Changing an antibody Fv against a bacterial DUF2188 domain-containing protein

Target protein: MTKYEYYVVESSFVARVGLGTTERLMPDGSWEDYPDRWEVLTSGRLLESEEQASAKARQLFELSDKRDAEDRK

Starting Fv: VH: EVQLLESGGGLVQPGGSLRLSCAASGFTFSKYAMSWVRQAPGKGLEWVSAINRNGDRIYYADSVKGRFTISRDNSKNTLYLQMNSLRAEDTAVYYCARSMVRDDTVIELWGRGTLVTVSS VL: QSVLTQPPSVSAAPGQKVTISCSGSSSLFRYNVVSWYQQLPGTAPKLLIYDSNKRPSGIPDRFSGSKSGTSATLGITGLQTGDEADYYCGTLDASKAQLVFGGGTKLTVL

This is the structural model for those sequences.
């Protein structure tokens, strides 16, 4: 079974890193291949759990939505 | 045919400068992170520098920081290495190197190399 | 000296098997993958093993890789004289944001 470490990268997105995999969490809940494994491992902040990663991702998506709504005003 | 072709090597005096080029062909250059890796005569491999696919993240070995500048031009499918303040210990074959598309920490394709000799 | 340690040389007879080690710290090897490169005399290196244990197309299955804890191992079975080469392990040193190679291992087939 693949085990992951979860990272928040530059307060912008959540990524997960496993053996041979690097992926970014998308707004629709899916994981997309993220080719810049180097960035995640060197610039990301390690999160304590998948639950913390999910909560952080929701926070980041909510902030992006609020910013987009404000810009349309 | 997939190829990486280095050029610009040669003989230069200490303190001098050279600019290496690497022409990429047969693949979509802008999808790949790129590196320069060097090998001094009779020695092992030494990673020199890397640049991500769109050029906004750049990394250097400690031995070359402040003297070498990596760059790329995706419209010309070309990777560059500007080498300034050259020293005798920079003498090496310099390889252009392409990372795997899905893991930029792994080098998948190597050029044939170009020789740089720094000597008085 | 490199943060990845390899023996300087190994040797074995044709048809035999050999392993080449690559030692690093546990922090270096956690979820960093290890790659292996073969450099035949007078040629550029080529990728032999990626993701610690996977072979690119065209690499025969007598080449294998593994990783555990603080060590990675390249295994070669059915040795041929054409396998005489230098072998390098490589990985990302995330603390420095730099790729690193081991010092290399010269394989002699006697």
């Amino acid at each position: 079974m693949t085990k992951y470490e979860y990272y928040v990268v530059e307060s912008s997105f959540v990524a997960r890193v496993g053996l041979g995999t690097t992926e970014r969490l998308m707004p629709d809940g899916s994981w997309e291949d993220y080719p810049d494994r180097w960035e995640v491992l060197t610039s990301g902040r390690l999160l304590e759990s998948e639950e913390q990663a999910s909560a952080k991702a929701r926070q980041l998506f909510e902030l992006s939505d609020k910013r987009d709504a404000e810009d349309r005003k | 045919e997939v190829q990486l072709l280095e050029s610009g090597g040669g003989l230069v005096q200490p303190g001098g400068s050279l600019r290496l080029s690497c022409a990429a062909s047969g693949f979509t250059f802008s999808k790949y992170a790129m590196s320069w890796v060097r090998q001094a005569p009779g020695k092992g491999l030494e990673w020199v520098s890397a640049i991500n696919r769109n050029g906004d993240r750049i990394y250097y070995a400690d031995s070359v920081k402040g003297r070498f500048t990596i760059s790329r031009d995706n419209s010309k499918n070309t990777l560059y290495l500007q080498m300034n303040s050259l020293r005798a210990e920079d003498t090496a074959v310099y390889y252009c190197a392409r990372s795997m598309v899905r893991d930029d920490t792994v080098i998948e394709l190597w050029g044939r190399g170009t020789l740089v000799t720094v000597s008085s | 000296q490199s943060v990845l340690t390899q023996p300087p040389s190994v040797s074995a007879a044709p048809g035999q098997k050999v392993t080449i080690s690559c030692s690093g710290s546990s922090s270096l090897f956690r979820y960093n993958v290890v790659s292996w490169y073969q450099q035949l005399p007078g040629t550029a290196p080529k990728l032999l093993i990626y993701d610690s244990n996977k072979r690119p197309s065209g690499i025969p299955d007598r080449f294998s890789g593994s990783k555990s804890g603080t060590s990675a191992t390249l295994g070669i079975t059915g040795l041929q004289t054409g396998d005489e080469a230098d072998y390098y392990c490589g990985t990302l040193d995330a603390s420095k944001a730099q790729l690193v190679f081991g010092g290399g291992t010269k394989l002699t087939v006697l």

The site comprises the target's helical residues R37, W38, E39, L41 and T42, loop residues L19, G20, P35, D36 and L46, and strand residues E5, Y7, G18 and D33. All structures and binding outcomes here are computed predictions, not laboratory measurements. Numbering is sequential along each chain and follows no antibody scheme. Each round alters the template, the best design so far, and is compared with it.

1. Light-chain L92→V shortens a CDR-L3 residue resting on target W38 and L41. The change is predicted to be harmful. Valine keeps W38 but loses L41, probably for lack of reach, and heavy-chain D104 loses its backbone hydrogen bond to target P35.

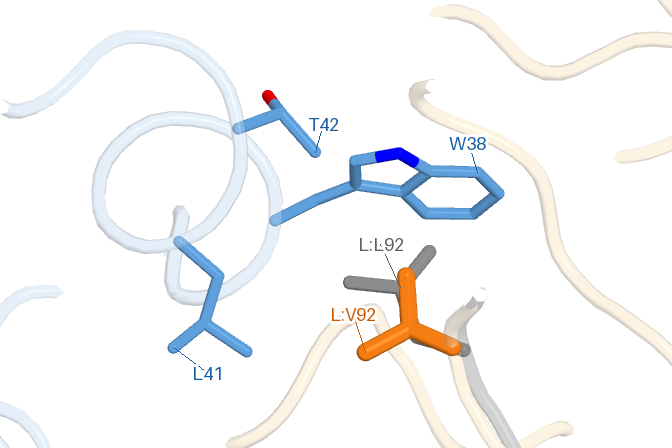
Light-chain L92→V, with the old side chain gray, the new one orange, and target W38, L41 and T42 blue. Only one of the repeated predictions is pictured each time, with dashes for its possible hydrogen bonds; the description keeps to bonds found in a majority of the models.

2. Heavy-chain D103→N neutralizes a CDR-H3 residue that grazes target P35 and R37. It is predicted to be harmless but brings no gain, so the template stays. Asparagine is equally peripheral, suggesting that this charge matters little here, although heavy-chain D104 again loses its bond to target P35.

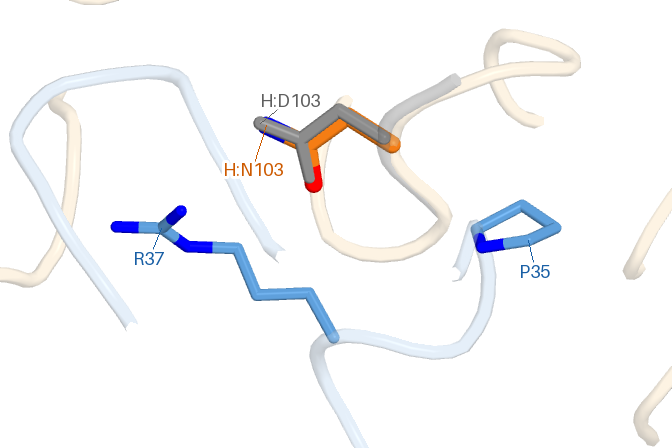
Heavy-chain D103→N beside target P35 and R37.

3. Heavy-chain Y59→F in CDR-H2 and light-chain L99→I in CDR-L3 alter two residues lying against target W38. The result is a poorer predicted binder. Both still meet W38, so the contacts do not show whether the missing hydroxyl or the shifted branch is responsible.

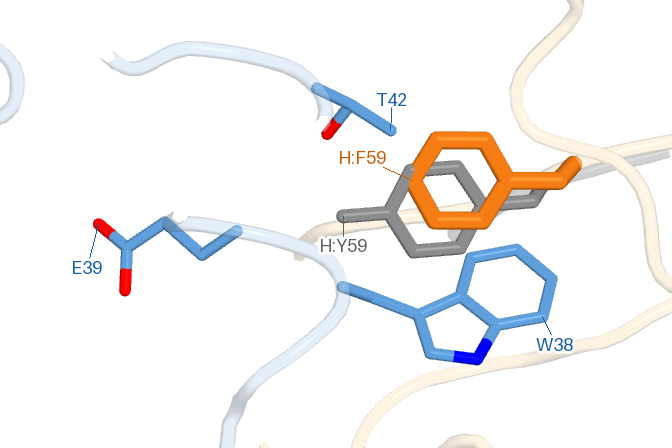
Heavy-chain Y59→F with target W38, E39 and T42.

4. Heavy-chain N54→D adds a charge at a CDR-H2 position without lasting target contact. Predicted binding is essentially unchanged, and the template is retained. Aspartate also finds no partner, which probably explains the indifference.

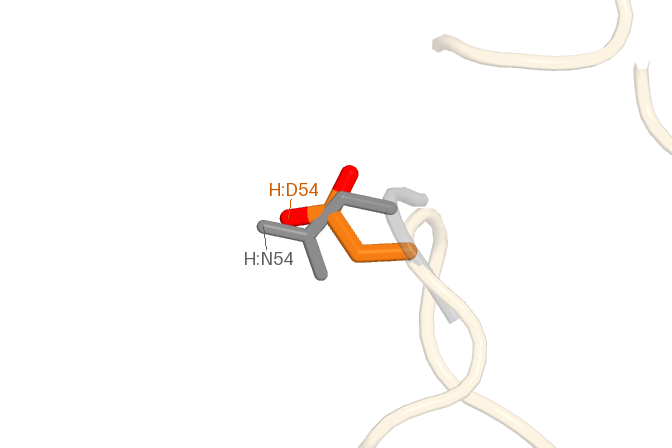
Heavy-chain N54→D, with no target residue near enough to draw.

5. Heavy-chain D103→R reverses a charge at the edge of target P35 and R37, while light-chain L99→G removes a side chain touching target W38. The predicted effect is strongly negative. No reliable arrangement of the complex emerges. Glycine may leave a cavity beside the tryptophan, but the arginine could also contribute.

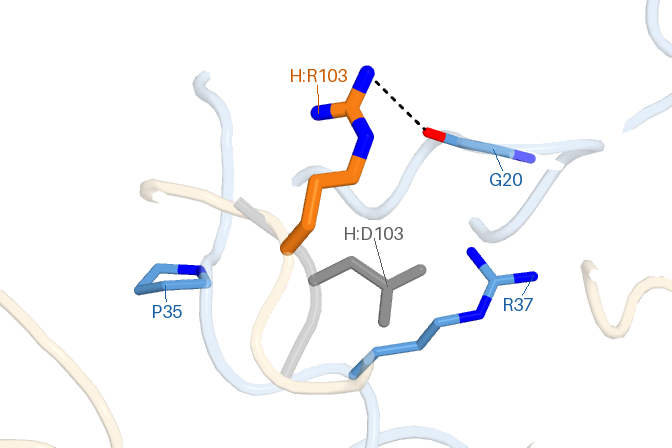
Heavy-chain D103→R near target G20, P35 and R37.

6. Heavy-chain Y59→L replaces an aromatic ring that contacts target W38. The modelled interface deteriorates. Leucine still reaches W38, while a salt bridge from heavy-chain R57 moves from target E39 to D36. Tyrosine's flat ring probably fits the indole better than a branched chain does.

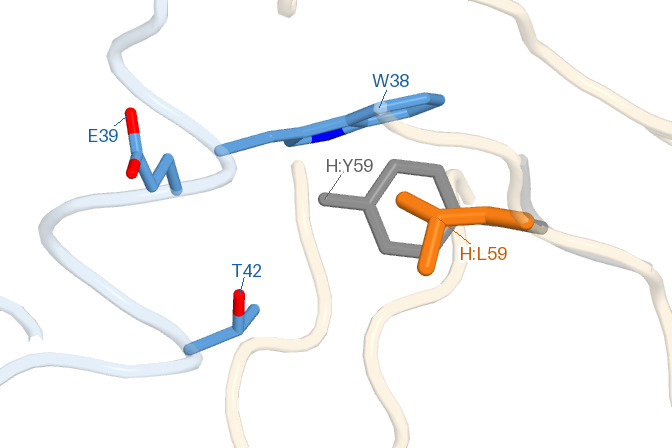
Heavy-chain Y59→L with target W38, E39 and T42.

7. Heavy-chain A50→I, R102→K and D103→Y come together. The alanine lies against target W38, the arginine forms a salt bridge with target D33, and the aspartate skims target P35 and R37. The variant is expected to be a much weaker binder. Its placement is uncertain, so crowding at W38 and a poorer bridge to D33 are only possibilities.

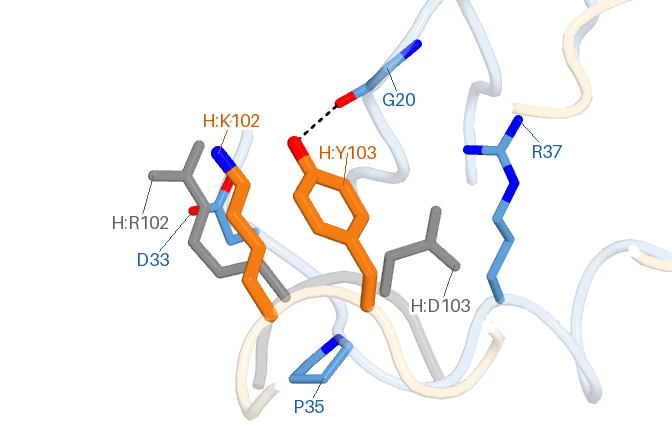
Heavy-chain R102→K and D103→Y with target G20, D33, P35 and R37.

8. Heavy-chain R57→K and D104→V accompany light-chain D51→N. The arginine pairs with target E10 and E39, and the light-chain aspartate contacts target G20. Heavy-chain D104 hydrogen-bonds to the target backbone at P35, R37 and W38, despite the like charge of target D36 nearby. The combination is predicted to be harmful. Lysine keeps both salt bridges and asparagine only brushes G20, while valine retains packing but none of those hydrogen bonds. A carboxylate suits exposed backbone amides at the start of a helix, so its loss is a plausible cause, though not isolated.

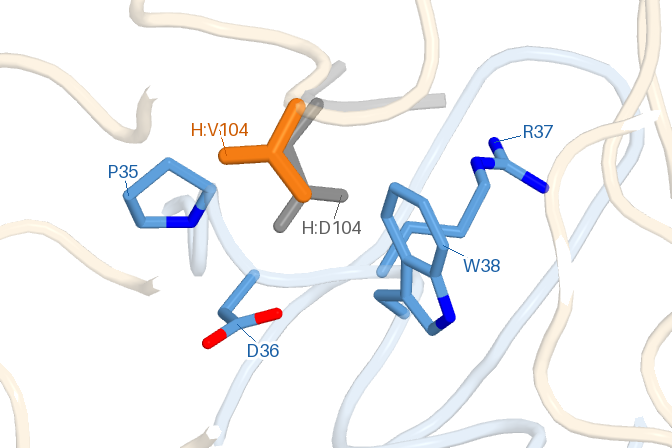
Heavy-chain D104→V against target P35, D36, R37 and W38.

9. Heavy-chain R57→N joins light-chain Y31→P and N53→S. The arginine bridges target E10 and E39, the CDR-L1 tyrosine rests on target E5 and G18 with a backbone hydrogen bond to R37, and light-chain N53 has no stable partner. The modelled interface improves, and this becomes the template. Proline keeps the backbone bond without the packing, the arginine's salt bridges disappear, and serine remains unengaged. These contacts do not explain the gain, though proline may stiffen its loop.

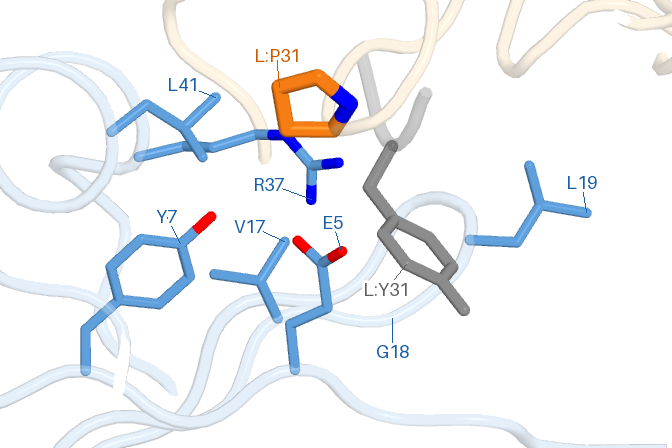
Light-chain Y31→P among target residues including E5, G18 and R37.

10. Heavy-chain D103→T is combined with light-chain P31→F and A97→L. The aspartate lightly touches target P35 and R37, the proline's backbone bonds to R37, and the alanine sits against target T42. This is a far poorer predicted binder. It has no dependable modelled orientation. The larger light-chain residues may not fit, but no single change can be blamed.

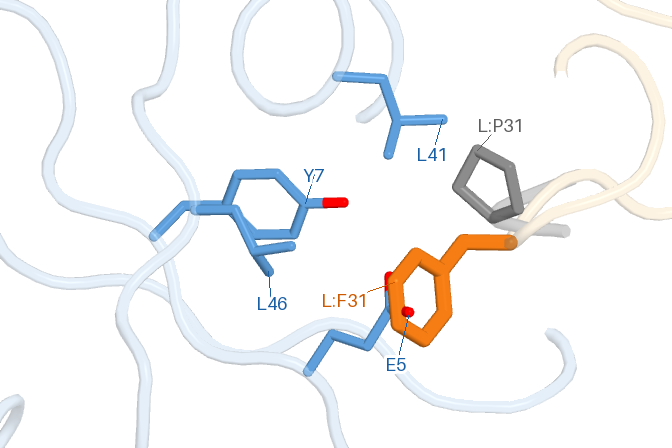
Light-chain P31→F, laid onto the template's pose, with target E5, Y7, L41 and L46.

11. Light-chain V33→E replaces a CDR-L1 residue that scarcely reaches target L19, G20 and R37. The predicted effect is positive, and the change is carried forward. Glutamate now packs against L19. Its length probably helps, and its charge may suit nearby R37, although no salt bridge appears in this model.

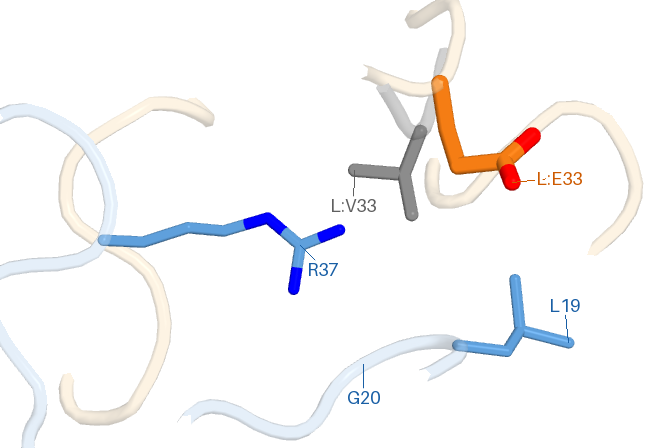
Light-chain V33→E beside target L19, G20 and R37.

12. Heavy-chain R102→E and T105→V accompany light-chain A97→L. The arginine pairs with target D33, the threonine contacts target R37 and W38, and the alanine meets target T42 while making a backbone hydrogen bond to W38. The modelled interface deteriorates sharply. No trustworthy contacts can be assigned. Repulsion between glutamate and D33 is plausible, as are costs from the lost hydroxyl and the bulkier leucine.

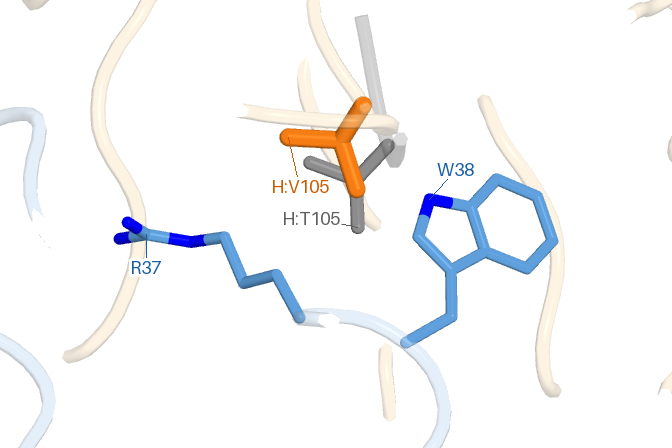
Heavy-chain T105→V with target R37 and W38.

13. Heavy-chain Y59→F and light-chain A97→V and L99→V all alter neighbours of target W38, with the alanine also touching target T42. Together they are predicted to be very harmful. The Fv cannot be placed with confidence, suggesting that the pocket around W38 does not tolerate several modest changes of shape at once.

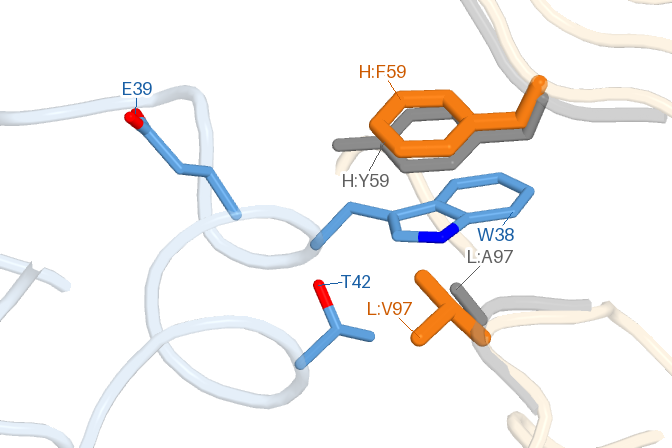
Heavy-chain Y59→F and light-chain A97→V, laid onto the template's pose, with target W38, E39 and T42.

14. Heavy-chain D103→N, on the fringe of target P35 and R37, is paired with light-chain S52→N, at a CDR-L2 position lacking consistent contact. The variant is expected to be a stronger binder and becomes the template. Heavy-chain N103 now also grazes target G20, and light-chain N52 brushes target L19. Light-chain E33 gains a salt bridge to target R37 and a hydrogen bond to the G20 backbone, which may explain the benefit. Removing a nearby negative charge could help the glutamate, absent in round 2, settle there, but the two changes are not separated on this template.

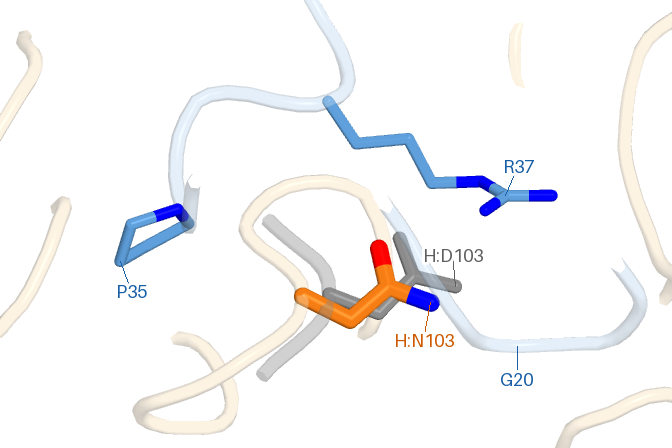
Heavy-chain D103→N near target G20, P35 and R37.

15. Heavy-chain Y59→K and R102→Y replace a ring against target W38 and the salt-bridge partner of target D33. The result is a much poorer predicted binder. Lysine still contacts W38, and the new tyrosine lies on target D33 and P35 without an ion pair. Losing both aromatic packing and charge complementarity probably matters, in unknown proportions.

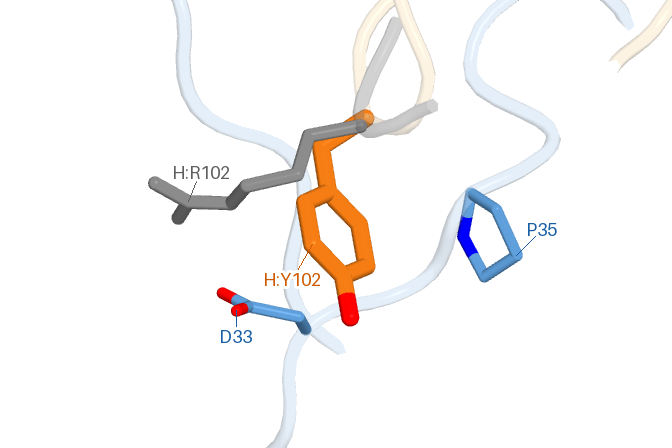
Heavy-chain R102→Y with target D33 and P35.

16. Heavy-chain R102→W replaces the partner of target D33, and light-chain L92→N alters the residue spanning target W38 and L41. The predicted effect is severely negative. The complex has no reliable geometry. Tryptophan cannot form the salt bridge and asparagine is ill suited to a nonpolar patch, so either could be responsible.

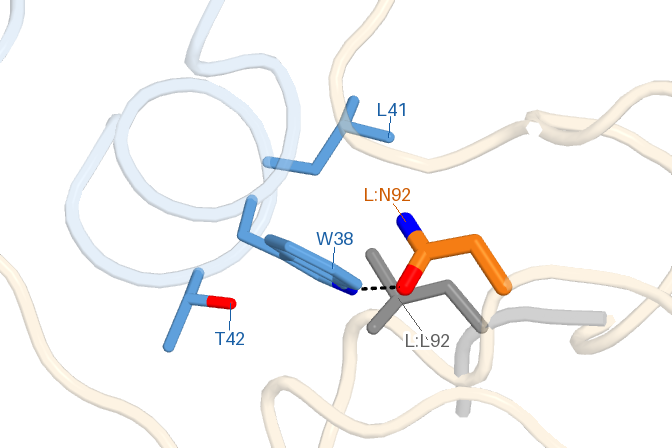
Light-chain L92→N with target W38, L41 and T42.

The best design is that of round 14: VH: EVQLLESGGGLVQPGGSLRLSCAASGFTFSKYAMSWVRQAPGKGLEWVSAINRNGDNIYYADSVKGRFTISRDNSKNTLYLQMNSLRAEDTAVYYCARSMVRNDTVIELWGRGTLVTVSS VL: QSVLTQPPSVSAAPGQKVTISCSGSSSLFRPNEVSWYQQLPGTAPKLLIYDNSKRPSGIPDRFSGSKSGTSATLGITGLQTGDEADYYCGTLDASKAQLVFGGGTKLTVL

It carries heavy-chain R57→N and D103→N with light-chain Y31→P, V33→E, S52→N and N53→S. It is a far better predicted binder than the starting Fv, although confidence in its modelled interface is moderate.

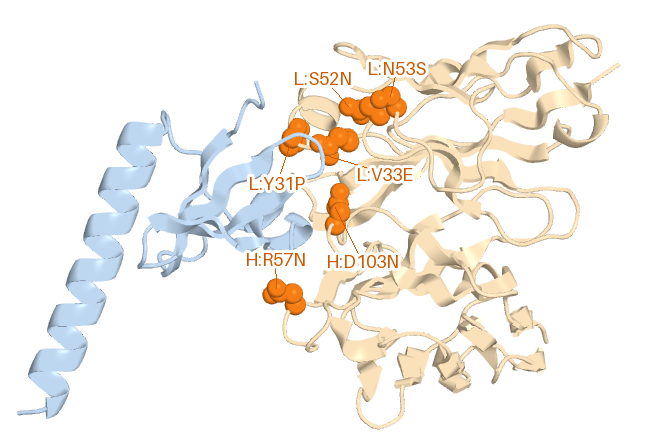
The final complex, with the target pale blue, the Fv pale orange and side chains that differ from the start as orange spheres.

The predictions favor a close-fitting enclosure for target W38, built from aromatic heavy-chain W47 and Y59, small heavy-chain A50 and T105, and light-chain leucines L92 and L99. The leucine at 92 also reaches target L41, and small light-chain A97 fits beside target T42. Around this core they favor polar partners: heavy-chain R102 for target D33, heavy-chain D104 for the backbone of target R37 and W38, and light-chain E33 for target L19, G20 and R37. Salt bridges to target E10 and E39 appear dispensable. The predictions argue against shortening light-chain L92 or removing the ring of heavy-chain Y59. On evidence from combined changes only, they also discourage enlarging light-chain A97 and replacing light-chain L99 or heavy-chain R102 or D104.